The target is a DUF7793 domain-containing protein from a Flavobacteriales bacterium.

Target sequence: MLSPLTNAMNEQLETDAAILRKAPDGALEVRFKPNVTLDKEKIAQILDARESLCGSGRYPVLVVLPKDFDFEVDAISHDHYQDRGLEQCTYAVAWDAGSELGERLVEMFYTYFPQRFPVRVFRSEEDARGWLQEGPE

Starting nanobody, numbered sequentially: QVQLVESGGGLVQAGGSLRLSCAASGFTFDDYDFAWFRRAPGKEREFVAAILVTFGLVLYTDSVKGRFTISRDHAKNTVSLQMNSLRPEDTAVYYCATHEVSKFYLYWGQGTRVTVSA

Modelled complex:
């Protein structure tokens, strides 16, 4: 059994609501679990995991919401990014919103709490990845 | 041109009620979501309530649930915030905000002051 490839496979973290990993195409993926209820605490765990995976690097981030999820109002009523410095390790964020409701909630959050990195919302994972690969303009 | 004008602020004793209004103009009312935010002295602006028009969803921050009610009057192009059981910690400048669905443009009113005395 060869150990040298374990570091690439160890570039994954699991939180209560999501699995985060460095993908082969260079993106940092945040893939939410199905049927999750989102709240402030779960989002904080995800952002902590993003910080840990970034290390000293800087990544395009792909976020994939499930088609069905529930949420507490504190998931969209706070600037969860405040005082984290995540713009230092984030080139851009693309969302696959999973649903029309998901798309609207993500749009609302970033409209009321703008960030220092580009953000786009899509309805397919393929389109979201494509935008990240071409670089936001 | 989108314009938002808040009114209804003032001084009220703890336990009292106020109704804030936000008169909206310059757009088709059905294409916009609405929110109320507030800023207490020395604090950052915080979310209070929102109405997501397409979904009929109404959202409240936990500290105001059961006391505040956001509503809209389509015929008058207004959004209101009914504030009951007011507490001194509700003292703030209240802002109406709106954005067009599917666009990241946010419009703010100038704010209306609410002071709740003990």
């Amino acid at each position: 059994m060869l150990s040298p490839l374990t570091n690439a496979m160890n570039e994954q973290l699991e939180t209560d609501a999501a699995i985060l990993r460095k993908a082969p195409d260079g993106a940092l993926e945040v893939r939410f679990k199905p049927n999750v209820t989102l709240d402030k605490e779960k989002i904080a765990q995800i952002l902590d995991a993003r910080e840990s995976l970034c290390g000293s690097g800087r990544y395009p981030v792909l976020v994939v919401l499930p088609k069905d999820f529930d949420f507490e109002v504190d998931a969209i009523s706070h600037d969860h990014y405040q005082d984290r410095g995540l713009e230092q390790c984030t080139y851009a964020v693309a969302w696959d919103a999973g649903s029309e409701l998901g798309e609207r909630l993500v749009e609302m959050f970033y409209t009321y709490f703008p960030q220092r990195f580009p953000v786009r919302v899509f309805r397919s994972e393929e389109d979201a990845r494509g935008w990240l690969q071409e670089g936001p303009e | 041109q989108v314009q938002l004008v808040e009114s209804g602020g003032g001084l009220v004793q703890a336990g009292g009620s106020l109704r804030l209004s936000c008169a909206a103009s310059g757009f088709t009312f059905d294409d916009y979501d609405f929110a109320w935010f507030r800023r207490a002295p020395g604090k950052e602006r915080e979310f209070v309530a929102a109405i997501l028009v397409t979904f009929g969803l109404v959202l409240y921050t936990d500290s105001v649930k059961g006391r505040f009610t956001i509503s809209r009057d389509h015929a008058k192009n207004t959004v209101s915030l009914q504030m009951n059981s007011l507490r001194p910690e509700d003292t703030a400048v209240y802002y109406c905000a709106t954005h067009e669905v599917s666009k990241f443009y946010l419009y703010w009113g100038q704010g209306t002051r609410v002071t709740v005395s003990a």

Every structure and binding effect described here is a computational prediction, not a measurement.

## Round 1: position 104

What does methionine do in place of Phe104, in the binder's CDR3?

The modelled interaction stays about the same, so the starting nanobody remains the parent sequence, the best so far. Phenylalanine rests on target Glu107 and Thr111, while methionine lies against Tyr110, apparently an even trade.

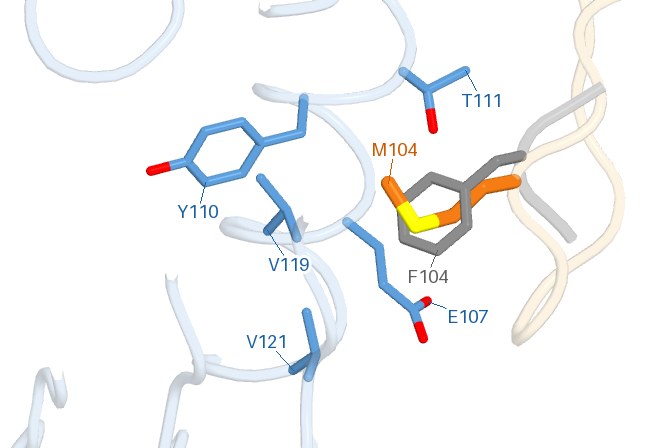
Methionine (orange) in place of Phe104 (gray), with target Glu107, Tyr110 and Thr111 (blue). Here and below, any dashes link polar atoms that lie close in one sampled model; the description keeps to bonds found in a majority of the models.

## Round 2: positions 54 and 102

What follows from valine in place of Thr54 in CDR2, together with alanine in place of Ser102 in CDR3?

Predicted binding hardly moves, and neither swap is kept. Valine trades a hydrogen bond to target Arg104 for packing against it and Glu100, while alanine preserves the backbone hydrogen bond to target Glu107. Binder Asp33 loses its salt bridge and Phe55 some packing, perhaps offsetting any gain.

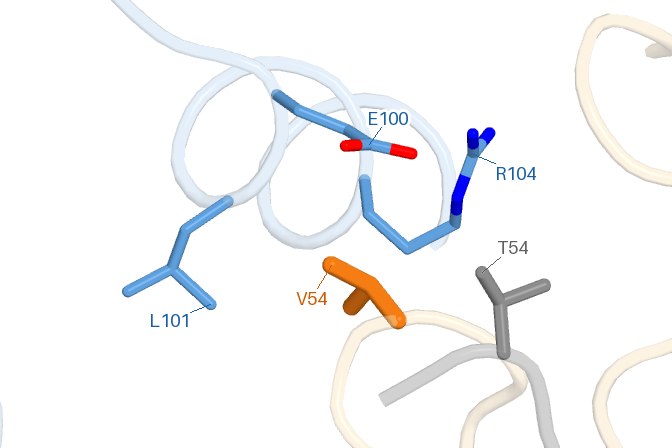
Valine in place of Thr54, with target Glu100, Leu101 and Arg104.

## Round 3: position 57

How does aspartate fare in place of Leu57 in CDR2?

By the model, this variant is less likely to bind, and it is dropped. Leucine only grazes target Leu101, and the aspartate variant has no reliable pose. A charge beside that hydrophobic residue may be costly.

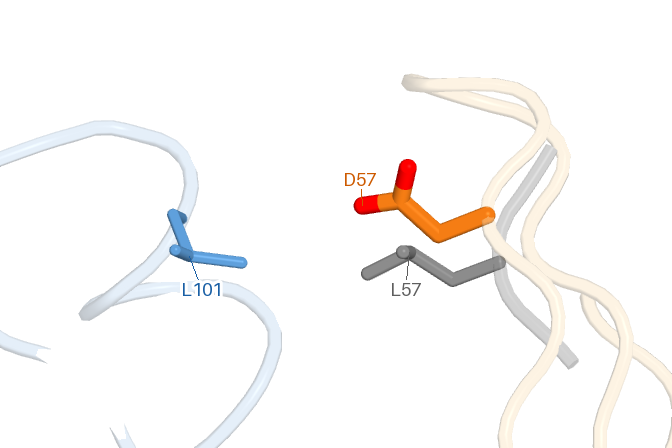
Aspartate in place of Leu57, with target Leu101.

## Round 4: position 55

Does tyrosine in place of Phe55 in CDR2 make a difference?

The modelled interaction is much as before, and the parent sequence stands. Phenylalanine touches target Glu100, Leu101 and Arg104, whereas tyrosine keeps only Leu101. Binder Asp33 also loses its salt bridge, so these contacts seem dispensable here.

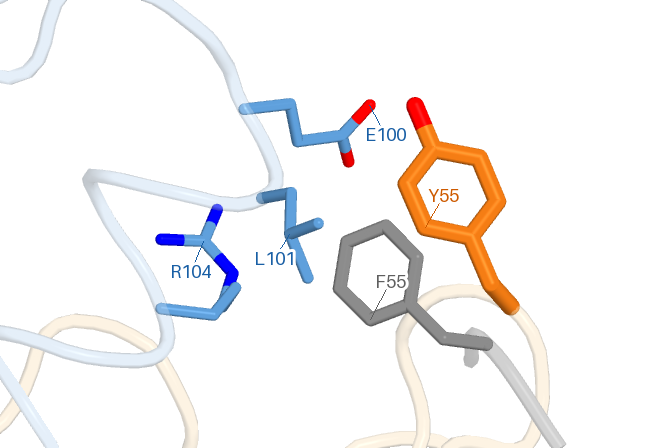
Tyrosine in place of Phe55, with target Glu100, Leu101 and Arg104.

## Round 5: position 98

What happens with serine in place of Thr98 in CDR3?

The model finds binding about equally likely, so threonine stays. Both residues merely brush target Tyr112, suggesting that threonine's extra methyl group contributes little.

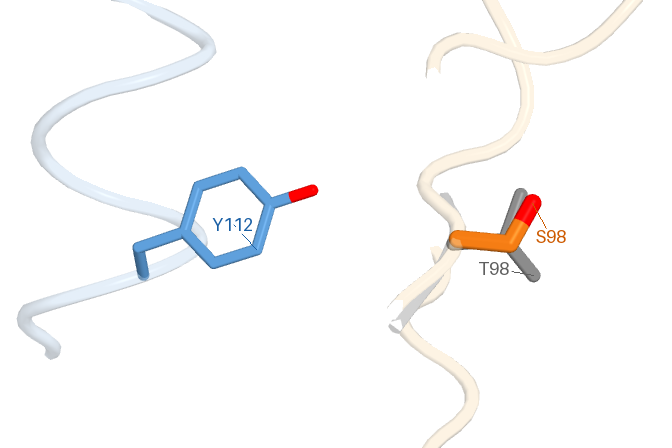
Serine in place of Thr98, with target Tyr112.

## Round 6: positions 52 and 57

How does CDR2 take isoleucine in place of Leu52 plus tyrosine in place of Leu57?

Computed binding holds level, and the pair is set aside. Isoleucine meets target Met108 just as leucine does. Tyrosine turns a glancing contact with target Leu101 into packing against Phe71 and Leu101, but more contact brings the pair no evident benefit.

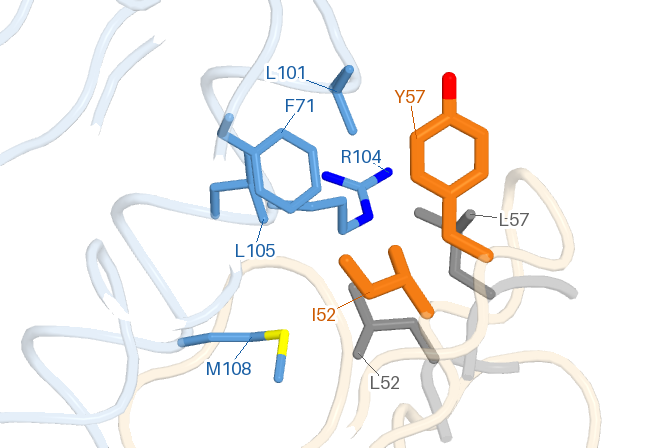
Isoleucine in place of Leu52 and tyrosine in place of Leu57, with target Phe71, Leu101 and Met108.

## Round 7: position 55

What is the effect of aspartate in place of the binder's Phe55?

Little changes in the modelled interaction, and phenylalanine remains. Aspartate gives up the ring's contacts with target Glu100, Leu101 and Arg104 and finds no lasting partner. Binder Phe104 gains contact with target Tyr110, which might compensate.

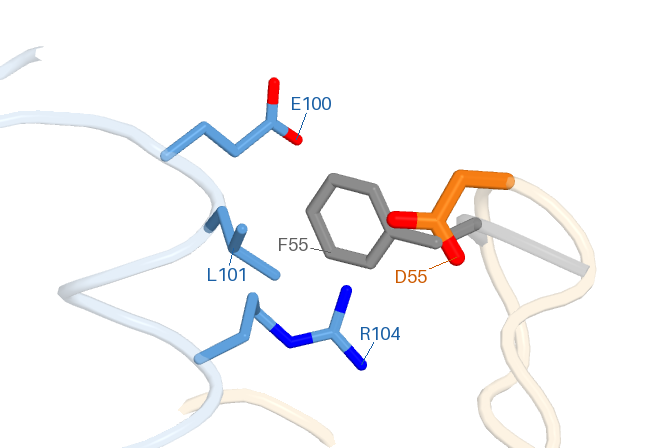
Aspartate in place of Phe55, with target Glu100, Leu101 and Arg104.

## Round 8: position 33

What comes of lysine in place of Asp33 in CDR1?

The modelled interaction gets weaker, so the swap is discarded. Aspartate forms a salt bridge with target Arg104, while the lysine variant cannot be placed with confidence. Since rounds 2 and 4 lose that bridge harmlessly, repulsion between positive charges is the likelier cause.

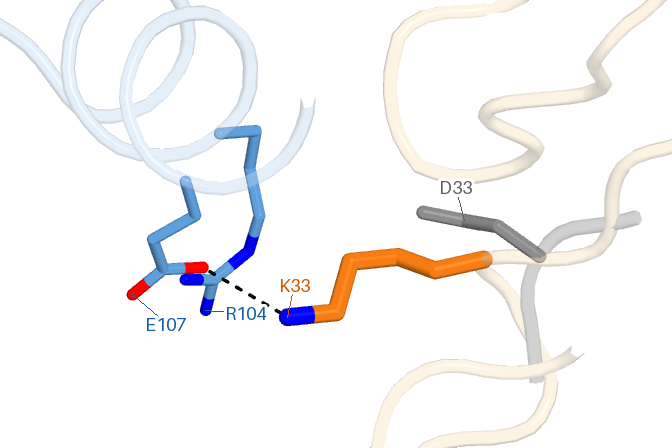
Lysine in place of Asp33, with target Arg104 and Glu107.

## Round 9: position 104

How does arginine do in place of the binder's Phe104?

The modelled interaction gets much stronger, and this variant becomes the parent sequence. Where phenylalanine simply lies against target Glu107 and Thr111, arginine forms a salt bridge with Glu107, packs against Tyr110 and Thr111, and hydrogen bonds to the backbone of Val119. Its long stem and charged, hydrogen-donating tip appear to suit this spot between helix and strand. Elsewhere, binder Asp62 comes near the like-charged target Asp74, without cancelling the gain.

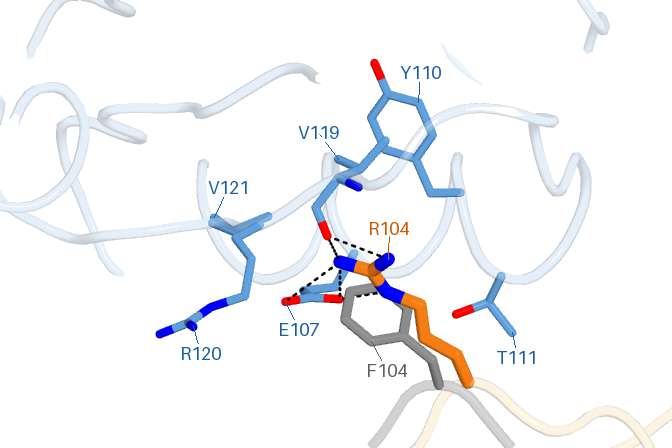
Arginine in place of Phe104, with target Glu107, Tyr110, Thr111 and Val119.

## Round 10: position 55

What about glycine in place of the binder's Phe55?

Binding becomes far less likely, by the model, and phenylalanine is retained. Glycine loses the packing against target Glu100, Leu101 and Arg104. Aspartate loses it too, without penalty, in the earlier parent sequence, so contacts alone do not explain this. Glycine may make the loop too flexible.

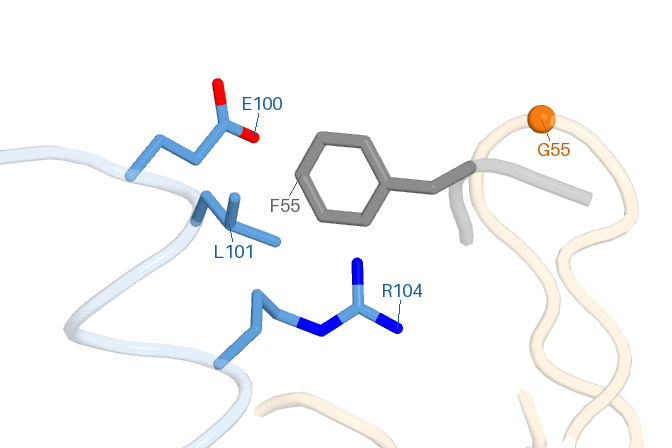
Glycine in place of Phe55, with target Glu100, Leu101 and Arg104.

## Round 11: position 104

What results from alanine in place of the binder's Arg104?

A much weaker modelled interaction results, and arginine stays. No dependable pose emerges, but a methyl group presumably cannot replace arginine's bonds to target Glu107 and Val119 or its packing along Tyr110 and Thr111.

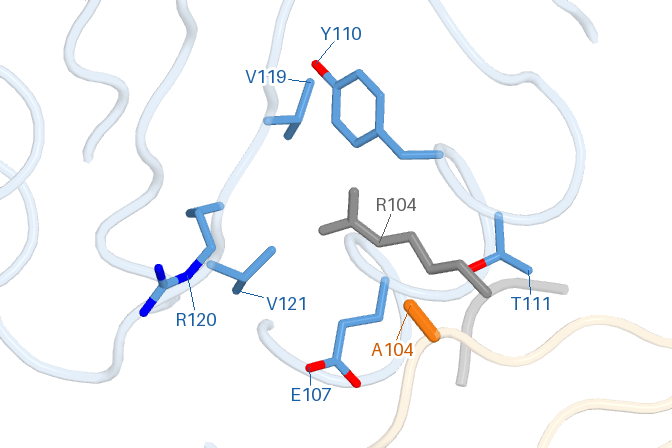
Alanine in place of binder Arg104, with target Glu107, Tyr110, Thr111 and Val119.

## Round 12: position 33

Does glutamate in place of the binder's Asp33 matter?

It makes the nanobody more likely to bind, by the model, and joins the parent sequence. Aspartate has no stable target contact at this stage, whereas glutamate forms a salt bridge with target Arg104. The extra methylene probably brings the same charge within easier reach. Binder Arg104 also gains packing against target Val119.

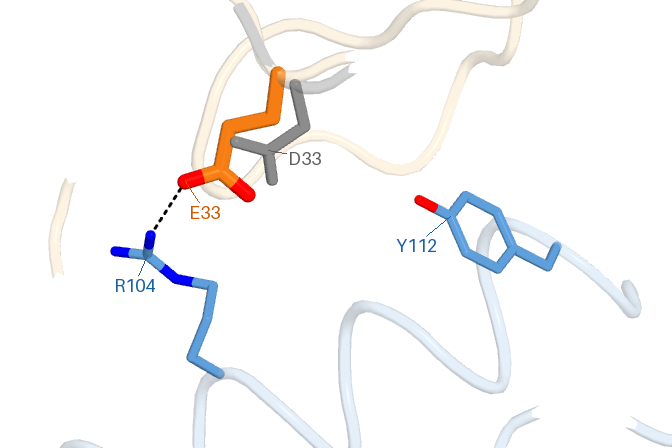
Glutamate in place of Asp33, with target Arg104 and Tyr112.

## Round 13: position 104

How does isoleucine serve in place of the binder's Arg104?

The modelled interaction weakens sharply, and the swap is rejected. Isoleucine touches only target Thr111, giving up the salt bridge to Glu107 and the contacts with Tyr110 and Val119. Hydrophobic bulk seems a poor substitute for arginine's reach and polar tip.

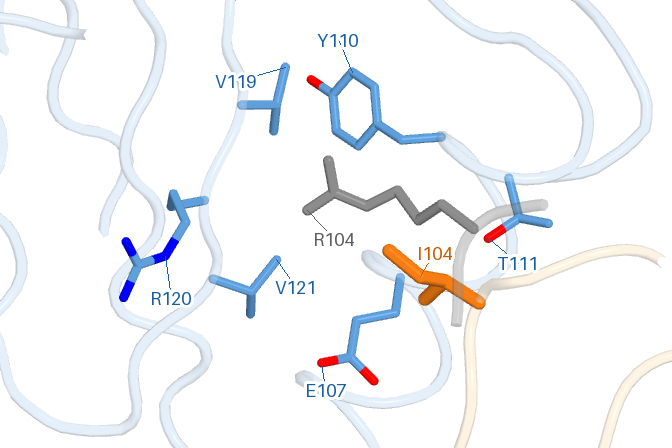
Isoleucine in place of binder Arg104, with target Glu107, Tyr110, Thr111 and Val119.

## Round 14: positions 54 and 102

What happens when the binder has aspartate in place of Thr54 and leucine in place of Ser102?

Together they strengthen the modelled interaction, and both are carried forward. Threonine has no steady partner in the parent sequence, but aspartate forms a salt bridge with target Arg104. Serine only skims that arginine, while leucine lies across it and target Glu103 and Glu107. Charge pairing and broader packing could each help, and neither swap is tested alone.

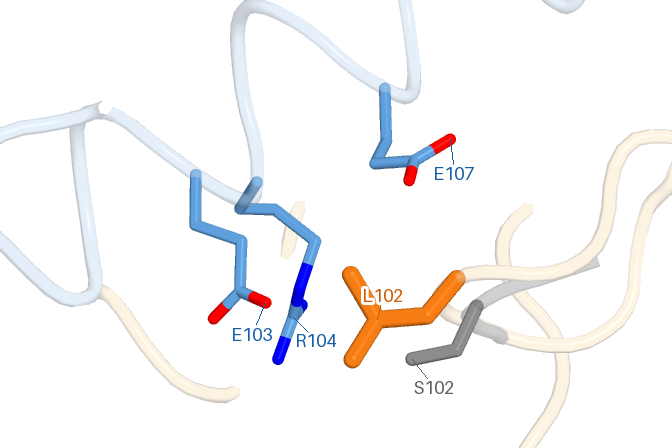
Leucine in place of Ser102, with target Glu103, Arg104 and Glu107.

## Round 15: position 52

What does tryptophan in place of Leu52 do in CDR2?

The model makes this variant far less likely to bind, so leucine stays. Leucine sits against target Arg104 and Met108, and tryptophan against Leu105 and Met108. New packing appears elsewhere, but binder Glu44 loses its hydrogen bond to target Gln82, and binder Glu33 and Phe55 lose some packing. The large ring may force the nanobody to sit differently.

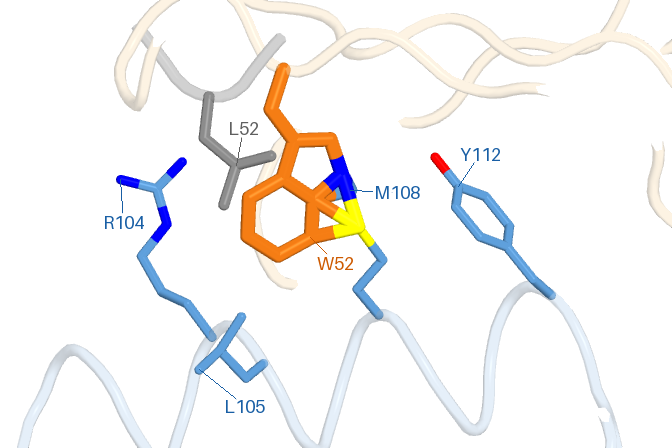
Tryptophan in place of Leu52, with target Arg104, Leu105 and Met108.

## Round 16: position 102

How does histidine compare in place of the binder's Leu102?

Predicted binding is essentially unchanged, and leucine is kept. Leucine spans target Glu103, Arg104 and Glu107, whereas histidine touches only Glu107 and hydrogen bonds to it. Binder Arg104 loses its salt bridge to that glutamate and its contact with target Tyr110, so gains and losses may cancel.

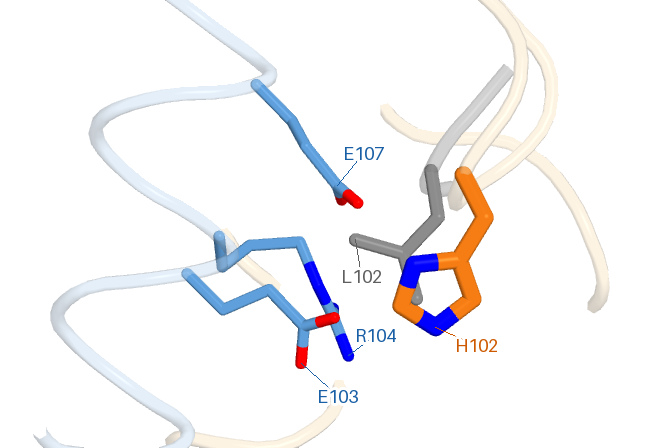
Histidine in place of Leu102, with target Glu103, Arg104 and Glu107.

## Round 17: position 55

What follows from tryptophan in place of the binder's Phe55?

The modelled interaction gets weaker, leaving the parent sequence as it is. Both rings contact target Glu100, Leu101 and Arg104. Binder Glu33 loses packing against target Arg104, while binder Leu59 gains some against target Val73 and Ile76. The contacts offer no clear explanation, though the larger ring may fit less comfortably.

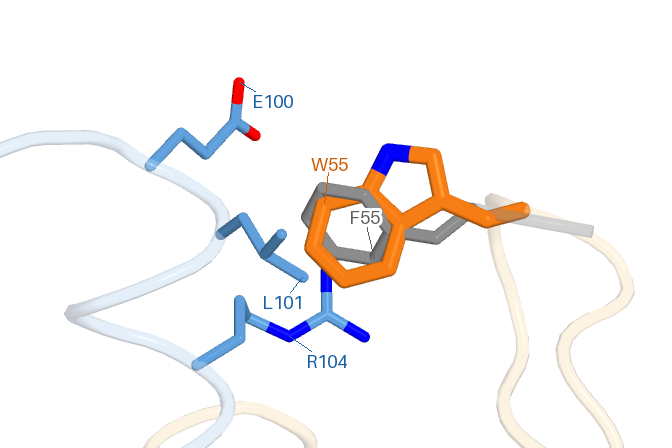
Tryptophan in place of Phe55, with target Glu100, Leu101 and Arg104.

## What the predictions favor

The best design is that of round 14, with Glu33, Asp54, Leu102 and Arg104. Its interface is confidently predicted, and its modelled interaction is much stronger than that of the starting nanobody.

Final sequence: QVQLVESGGGLVQAGGSLRLSCAASGFTFDDYEFAWFRRAPGKEREFVAAILVDFGLVLYTDSVKGRFTISRDHAKNTVSLQMNSLRPEDTAVYYCATHEVLKRYLYWGQGTRVTVSA

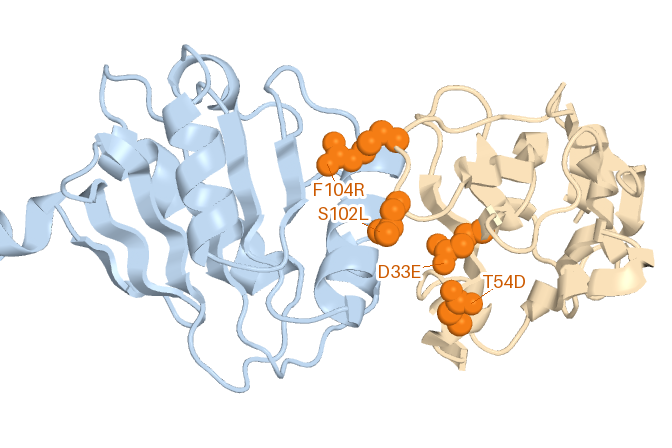
The final complex, with the target pale blue, the binder pale orange and side chains that differ from the start as orange spheres.

Above all, the predictions favor arginine at binder position 104, reaching target Glu107, Tyr110 and the Val119 backbone. Around the target's own Arg104, they favor acidic partners and nonpolar packing: glutamate at binder position 33, and aspartate at 54 together with leucine at 102, where histidine does about as well.

Binder Leu52 covers target Met108, and binder Phe55 covers target Leu101, although tyrosine and aspartate are tolerated at 55 in the starting nanobody. Binder Phe37, Phe47 and Leu106 gather on target Tyr112, but their importance is untested.

In the binder, the predictions argue against nonpolar replacements for Arg104, lysine at 33, aspartate at 57, glycine at 55, and tryptophan at either 52 or 55.